A methionine in a surface loop is the landmark of this site on the DUF3006 domain-containing protein from Eubacteriales. The starting antibody Fv surrounds it with both chains, and also reaches a strand and a helical stretch bearing glutamates. Every structure and outcome here is a computer prediction, with nothing measured.

Target: MKQRAIVDRFEGEFIILECDDGKYIKINRANAPAMVGEGMVVWYEDDRILSIDEAETARQEYDLQKRFERLLGRRNLM

Starting Fv: VH: EVQLVQSGAEVKKPGASVKVSCKASGYIFTRSNIYWVRQAPGQGLEWIGEISPKSGNTNFNEKFKSRATLTVDTSTSTAYLELSSLRSEDTAVYYCARGAYFAYWGQGTLVTVSS VL: DIQMTQSPSSLSASVGDRVTITCKASQNVYESFAWFQQKPGKAPKGLIYSADNLRSGVPSRFSGSGSGTDFTLTISSLQPEDFATYYCQQLWSYPLTFGQGTKVEIK

The two are predicted to dock like this:
């Protein structure tokens, strides 16, 4: 059964995922798409990352960008 | 809106080097890798490599590894591809891209190598 | 390296036709697979990610299917703006590789 997680960080040969319940799991880089990166929303099953959820990743990037803009104020220069 | 704006066309002689820039905006530059792809006239797409702006880590297609250098300048949100020892076969449009599944692309930079 | 082989290399079709393009990977790439559209003089544009997910803003006449080694892009009713070259890509294993392209021409 596929489960969703967010790539938290890389530690050596391992990818550390934060699961929806707040637990962390490790997946070996050899069992993941080459292009996996920090902050990506992924689908995994057993010991393997199967795919990246591009739509949810983009949505979370947008939300993070909006929060970043609020912290910096309203810089029209951007 | 995410934008990747590349430097202008270049004409080079064999043996020279070229440095293509890719200025990013509309997202947090350090949170997304930059990919480089080229396309020779009338031909398909070829992945050159990628760089993480956060760590500086790179991955290269072995074909280019000895001649390609990828760098970033986080203060200007700009990525660079430098390709040395140019040959006529390096004539191509060079693209930068970012995001999962190469979601966003620059406009391309034509590099022409001719004697 | 994982080789991506597209079929056909080119095709001609009429407006309204159903068009099918296939892509075969030399090794299992799971769902780490995408389709792109490229028009002359333009950068590629993503159509499908994770094998069968339609990107935002892409018309619903485009669809993708497959996993593992055999993938298909379908255009259910070809429109004049769809003549272009289509590329598949695997993103499972370095080097990341593209298919050779399929040129779709209107009769």
């Amino acid at each position: 059964m596929k489960q969703r997680a967010i790539v938290d960080r890389f530690e050596g040969e391992f990818i550390i995922l934060e699961c929806d319940d707040g637990k962390y799991i490790k997946i070996n880089r050899a069992n993941a798409p080459a292009m996996v990166g920090e902050g990506m929303v992924v689908w995994y099953e057993d010991d393997r990352i199967l795919s990246i959820d591009e739509a949810e990743t983009a949505r979370q990037e947008y939300d993070l960008q909006k929060r970043f803009e609020r912290l910096l104020g309203r810089r029209n220069l951007m | 809106e995410v934008q990747l704006v590349q430097s202008g066309a270049e004409v080079k002689k064999p043996g020279a080097s070229v440095k293509v820039s890719c200025k990013a905006s509309g997202y947090i530059f350090t949170r997304s890798n930059i990919y480089w792809v080229r396309q020779a006239p009338g031909q398909g797409l070829e992945w050159i490599g990628e760089i993480s702006p956060k760590s500086g880590n790179t991955n290269f297609n072995e074909k280019f590894k000895s001649r390609a250098t990828l760098t970033v300048d986080t203060s200007t949100s700009t990525a660079y591809l430098e390709l040395s020892s140019l040959r006529s076969e390096d004539t191509a449009v060079y693209y930068c891209a970012r995001g999962a599944y190469f979601a966003y692309w620059g406009q391309g930079t034509l590099v022409t190598v001719s004697s | 390296d994982i080789q991506m082989t597209q079929s056909p290399s080119s095709l001609s079709a009429s407006v309204g036709d159903r068009v099918t393009i296939t892509c075969k990977a030399s090794q299992n790439v799971y769902e780490s697979f995408a389709w792109f559209q490229q028009k002359p003089g333009k950068a590629p544009k993503g159509l499908i990610y994770s094998a069968d997910n339609l990107r935002s803003g892409v018309p619903s006449r485009f669809s993708g299917s497959g996993s593992g080694t055999d993938f298909t892009l379908t255009i259910s009713s070809l429109q004049p703006e769809d003549f272009a070259t289509y590329y598949c890509q695997q993103l499972w294993s370095y080097p990341l590789t593209f298919g050779q392209g399929t040129k779709v021409e209107i009769k």

Numbering runs sequentially along each chain.

## Trial 1: heavy CDR3 and light CDR1

With heavy Y101L + light S32A, the modelled interface deteriorates sharply against the starting design. Heavy Y101 lies against target I52 and E54 and hydrogen-bonds to the I52 backbone, whereas leucine keeps only the E54 contact. Light A32 still meets target P33, so the missing tyrosine is the likelier cause.

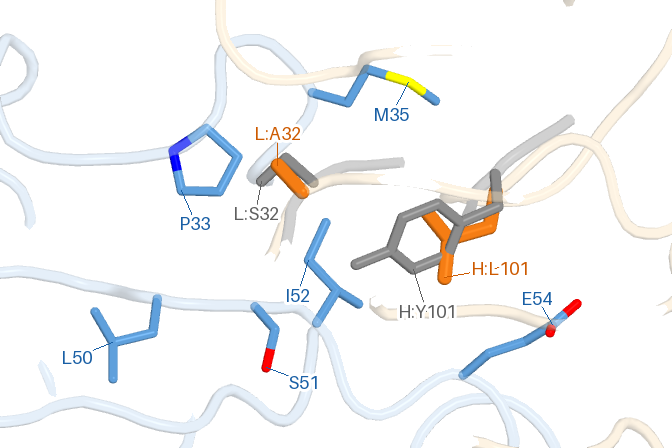
Heavy Y101L + light S32A near target P33, I52 and E54, with old side chains gray, new ones orange and target residues blue. Each close-up shows one of several predicted models, with close polar atoms joined by dashes; a bond that most other predictions lack is treated as absent in the text.

## Trial 2: both CDR3 loops

Heavy R98K + light L91I improves the modelled interface and becomes the running best. Lysine preserves the salt bridge to target E61. Light I91 keeps leucine's contacts with target A34 and M35, adds a backbone hydrogen bond to M35 and reaches I52. Light CDR1 also gains backbone pairing with target L50. The branched isoleucine may seat the light chain better, though neither substitution is tested alone.

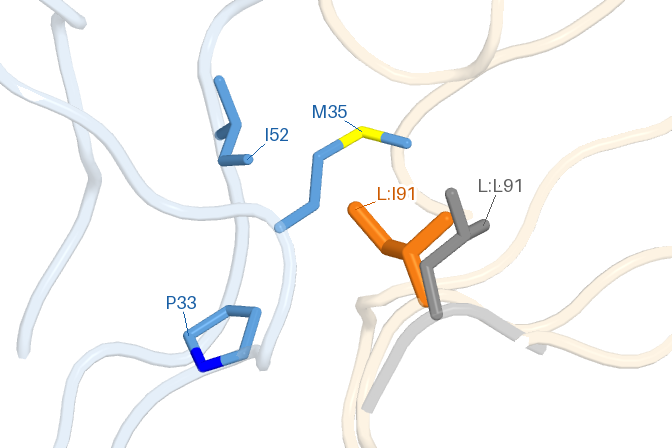
Light L91I beside target P33, M35 and I52.

## Trial 3: heavy CDR1 and CDR3

The modelled interface deteriorates badly with heavy I28M + G99F. Heavy I28 nestles against L64, Q65 and F68 of the target helix, with a backbone hydrogen bond to Q65; methionine merely grazes Q65. Heavy F99 reaches target E54, but light I91 loses its I52 contact, suggesting that the added ring crowds the centre.

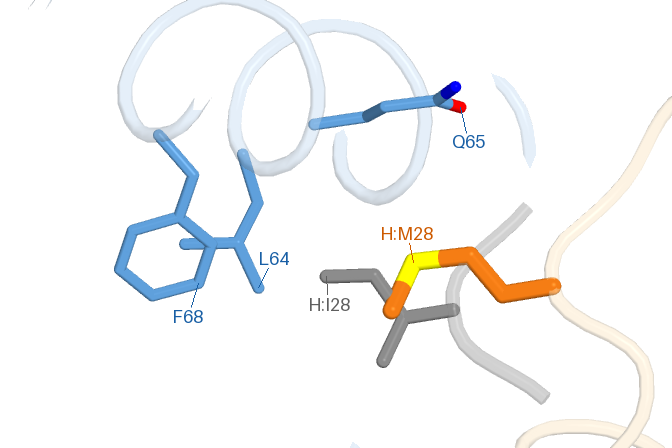
Heavy I28M beside target L64, Q65 and F68.

## Trial 4: two charged positions

Heavy K98R + light E31W makes the modelled interface deteriorate. Arginine still pairs with target E61. Tryptophan rests against target L50 but gives up the glutamate's salt bridge to target K2, and light positions 31 and 32 lose their hydrogen bonds to the L50 backbone. A greasy contact appears to be a poor exchange for that polar network.

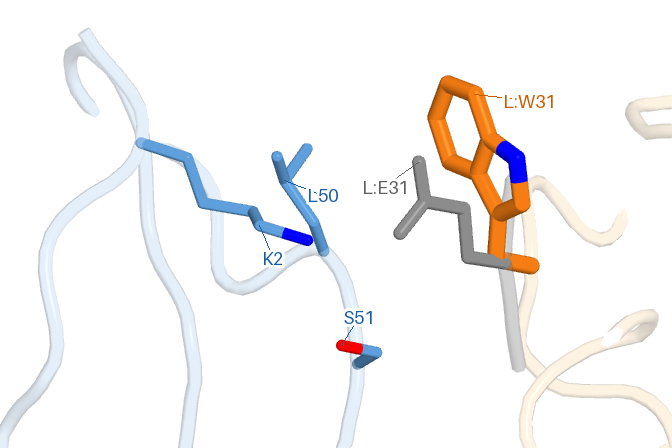
Light E31W near target K2, L50 and S51.

## Trial 5: around the methionine loop

Heavy F102L with light I91S + W92F + S93A brings a steep deterioration in the modelled interface. Light W92 spans target N31, A32, P33 and R48, of which phenylalanine covers only P33. Light S91 loses target I52 and the A34 hydrogen bond, while heavy L102 scarcely reaches M35. Light position 93 is marginal either way. Shrinking these side chains together probably leaves the loop poorly enclosed.

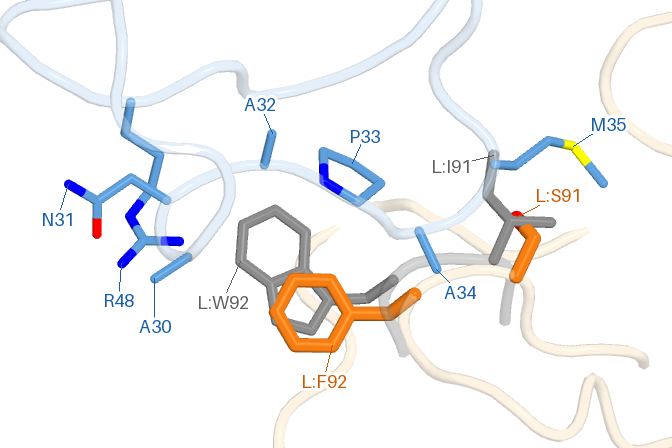
Light W92F + I91S around target N31, A32, P33, A34, M35 and R48.

## Trial 6: three tyrosines and an alanine

For heavy Y27E + Y101H + A103P with light Y94L, the modelled interface deteriorates severely. No reliable bound arrangement emerges, so the new contacts cannot be read. The original residues touch target E61, I52, E54 and A34. Glutamate near E61 could be repelled, and proline could distort heavy CDR3, but both are conjecture.

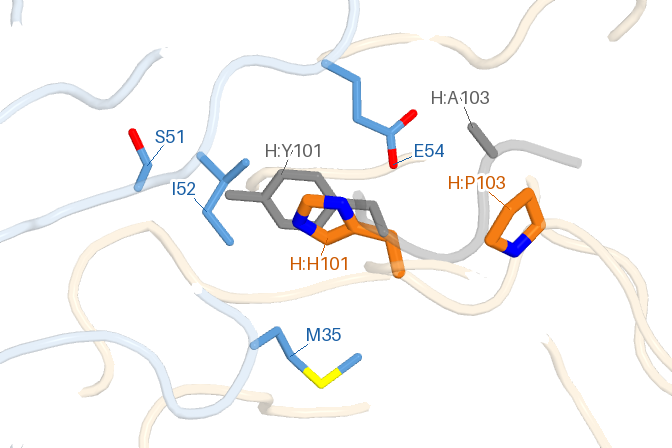
Heavy Y101H + A103P, shown with target M35, I52 and E54.

## Trial 7: the CDR3 tails

Heavy Y104R + light L96I leaves the modelled interface essentially unchanged, and the running best stands. Heavy Y104 only brushes target A58, and arginine finds no lasting partner. Either light residue 96 just skims target M35. Light I91 loses its backbone bond to M35 at little apparent cost.

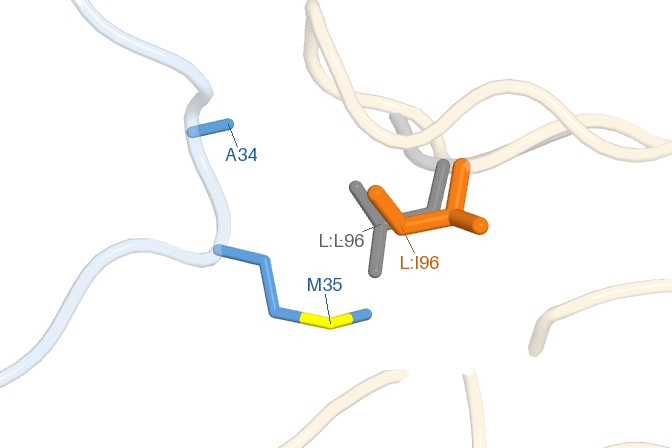
Light L96I near target A34 and M35.

## Trial 8: heavy CDR1 and light framework

A large deterioration in the modelled interface follows heavy S32K + light Y49I. The lysine touches target E61 without forming a salt bridge. Light Y49, a framework residue, covers target D53, E54 and A55, while isoleucine hardly reaches E54. A short hydrophobic side chain seems ill suited to this acidic patch.

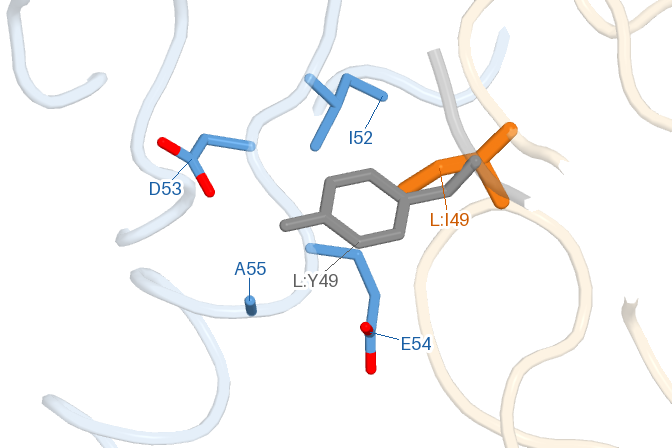
Light Y49I beside target D53, E54 and A55.

## Trial 9: across the light chain

With light S32D + N53S + R55Y + I91L, the modelled interface deteriorates greatly. Light D32 loses serine's hydrogen bonds to target L50, and light Y55 replaces a salt bridge to target E54 with simple contact. Light L91 retains M35 but loses I52 and its backbone bonds to the target loop. Light position 53 makes no consistent contact in either form. The damage may well be shared.

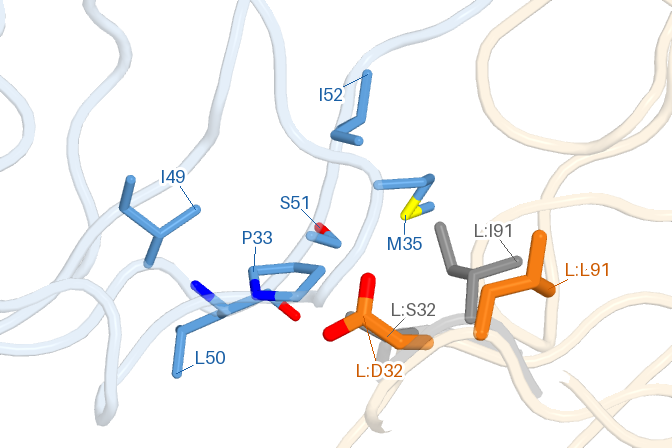
Light I91L + S32D near target P33, M35, L50 and I52.

## Trial 10: a tyrosine on each chain

Heavy Y101M + light Y49T causes the modelled interface to deteriorate. Methionine preserves the contacts with target I52 and E54, but has no hydroxyl for the I52 backbone. Threonine touches E54 while leaving D53 and A55 uncovered. As in trial 1, heavy position 101 seems to need more than hydrophobic bulk.

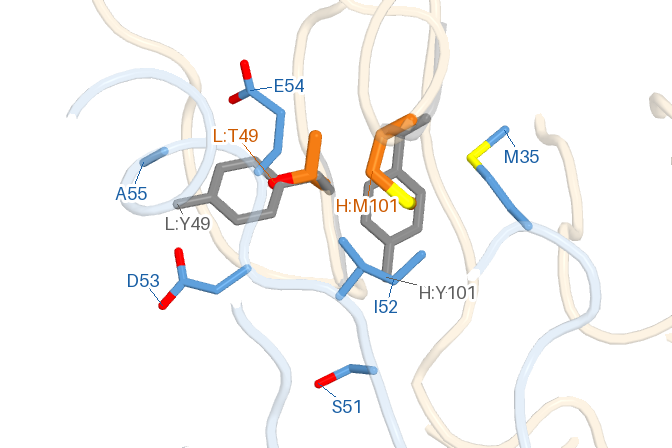
Heavy Y101M + light Y49T along target I52, D53, E54 and A55.

## Trial 11: the heavy chain's edge

The modelled interface deteriorates under heavy G26E + Y104R. Glutamate, like glycine, only grazes target Q65, and arginine again has no partner. Farther away, light S32 loses backbone pairing with target L50 and light I91 loses I52. Since heavy Y104R is tolerated in trial 7, suspicion falls on G26E, although its local contacts offer no explanation.

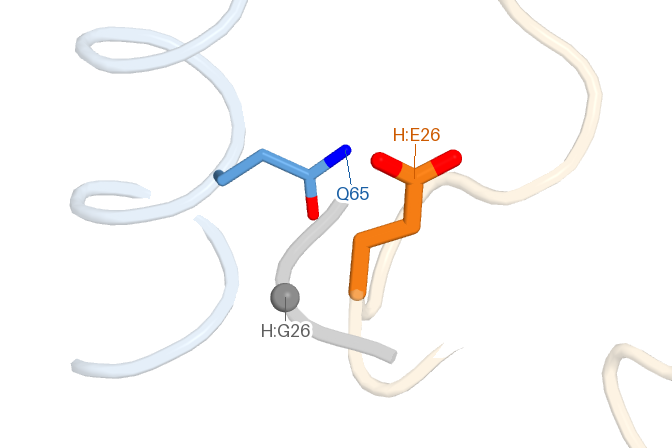
Heavy G26E near target Q65.

## Trial 12: within heavy CDR3

Heavy K98R + A100V sends the modelled interface into a marked deterioration. The salt bridge to target E61 survives, and valine adds target M40 to alanine's contacts with I52 and E54. However, heavy Y101 loses its bond to the I52 backbone, and heavy CDR1 loses contacts with target E61 and F68. Valine may wedge the surfaces apart, though arginine could also contribute.

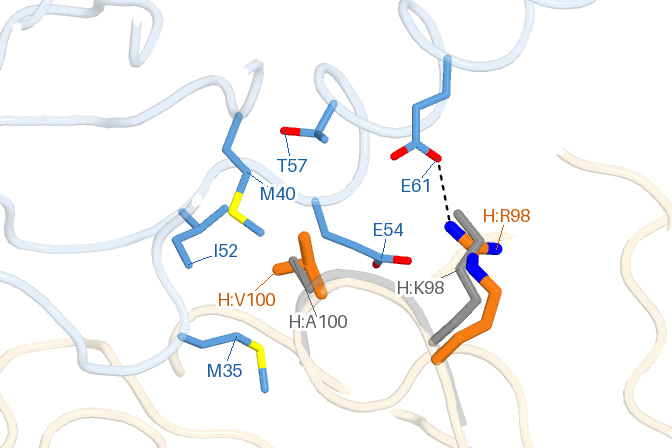
Heavy A100V + K98R among target M40, I52, E54 and E61.

## Trial 13: light framework and CDR3

Light Y49K + I91Y deteriorates the modelled interface by a wide margin. Despite the nearby target acids D53 and E54, lysine makes no stable contact. Light Y91 holds target A34 and M35 but loses I52 and the M35 backbone bond. Heavy-chain contacts with the target helix also recede, perhaps because the bulky ring shifts the fit.

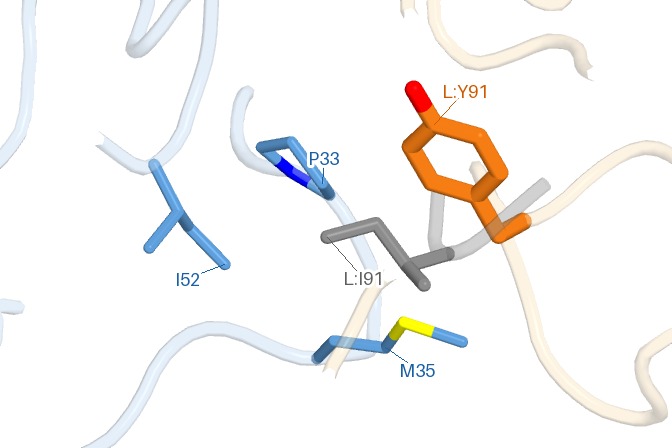
Light I91Y beside target P33, M35 and I52.

## Trial 14: light framework and both CDR3 loops

Heavy Y104V with light Y49E + Y94F + L96V improves the modelled interface, and this set joins the running best. Light E49 sits close to the like charge of target D53, yet hydrogen-bonds to the backbone of E54 and A55. Backbone NH groups suit a carboxylate, which may explain the contrast with isoleucine, threonine and lysine here.

Light F94 gives up a hydrogen bond to target A34 but now touches M35 as well, while both valines remain peripheral. Heavy A100 gains a bond to target E54, and light S50 one to S51. The gain comes despite light I91 losing its I52 contact and M35 backbone bond, and no single substitution can claim it.

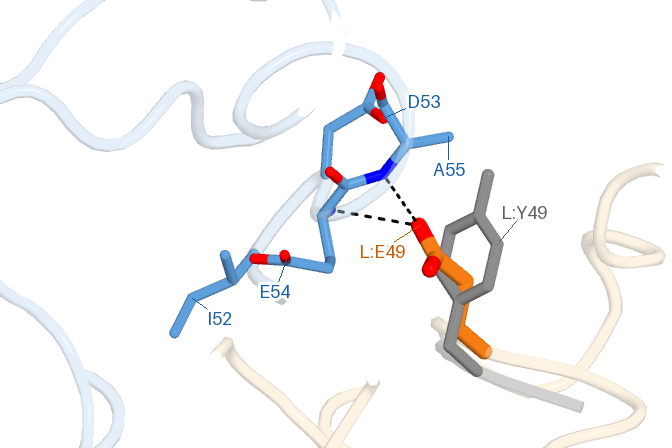
Light Y49E beside target D53, E54 and A55.

## Trial 15: heavy CDR1 and CDR3 again

With heavy Y35L + G99R, the modelled interface deteriorates. Leucine still touches target M35, and arginine forms salt bridges with target E54 and E61. Yet heavy A100 loses its backbone bond to E54, and heavy F102 loses M35. As with phenylalanine in trial 3, a large residue replacing this glycine may disturb its neighbours.

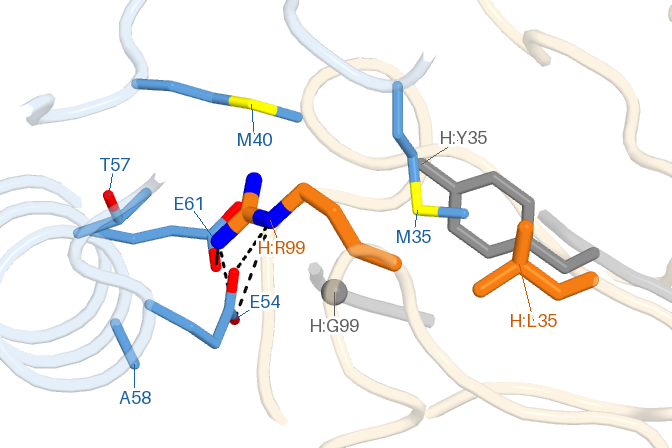
Heavy G99R + Y35L near target M35, E54, T57 and E61.

## What the target wants

The best design overall comes from trial 14. It carries heavy R98K + Y104V and light Y49E + L91I + Y94F + L96V, and its confidently modelled interface is greatly improved over the start.

Final Fv: VH: EVQLVQSGAEVKKPGASVKVSCKASGYIFTRSNIYWVRQAPGQGLEWIGEISPKSGNTNFNEKFKSRATLTVDTSTSTAYLELSSLRSEDTAVYYCAKGAYFAVWGQGTLVTVSS VL: DIQMTQSPSSLSASVGDRVTITCKASQNVYESFAWFQQKPGKAPKGLIESADNLRSGVPSRFSGSGSGTDFTLTISSLQPEDFATYYCQQIWSFPVTFGQGTKVEIK

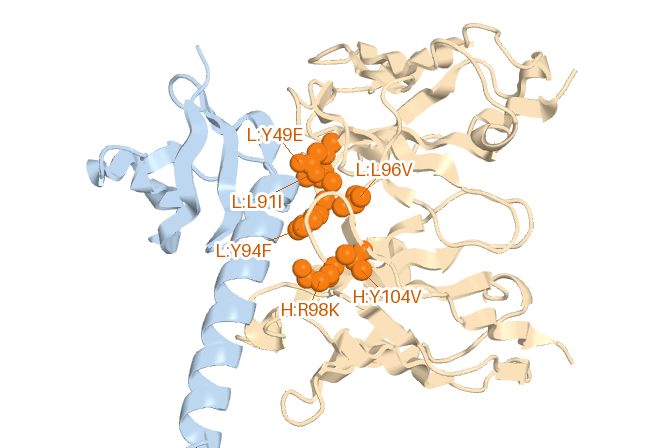
The final complex, with the target pale blue, the binder pale orange and side chains that differ from the start as orange spheres.

The predictions favor a hydrophobic enclosure for target M35, built from heavy Y35 and F102 with light I91 and F94, and a broad light W92 over the preceding loop residues. They also favor satisfying exposed target backbone: heavy Y101 at I52, light E31 and S32 at L50, and light E49 at E54 and A55. Heavy I28 supplies a branched hydrophobe for the helix, while heavy K98, heavy K54 and light E31 pair with target E61, E38 and K2, respectively. Heavy 104 and light 96 look tolerant.

Because the substitutions come in groups, these preferences are inferences. The predictions argue against adding bulk at heavy 99 or 100, removing the tyrosine at heavy 101, shrinking the side chains around the methionine loop, and choosing a residue for opposite charge alone.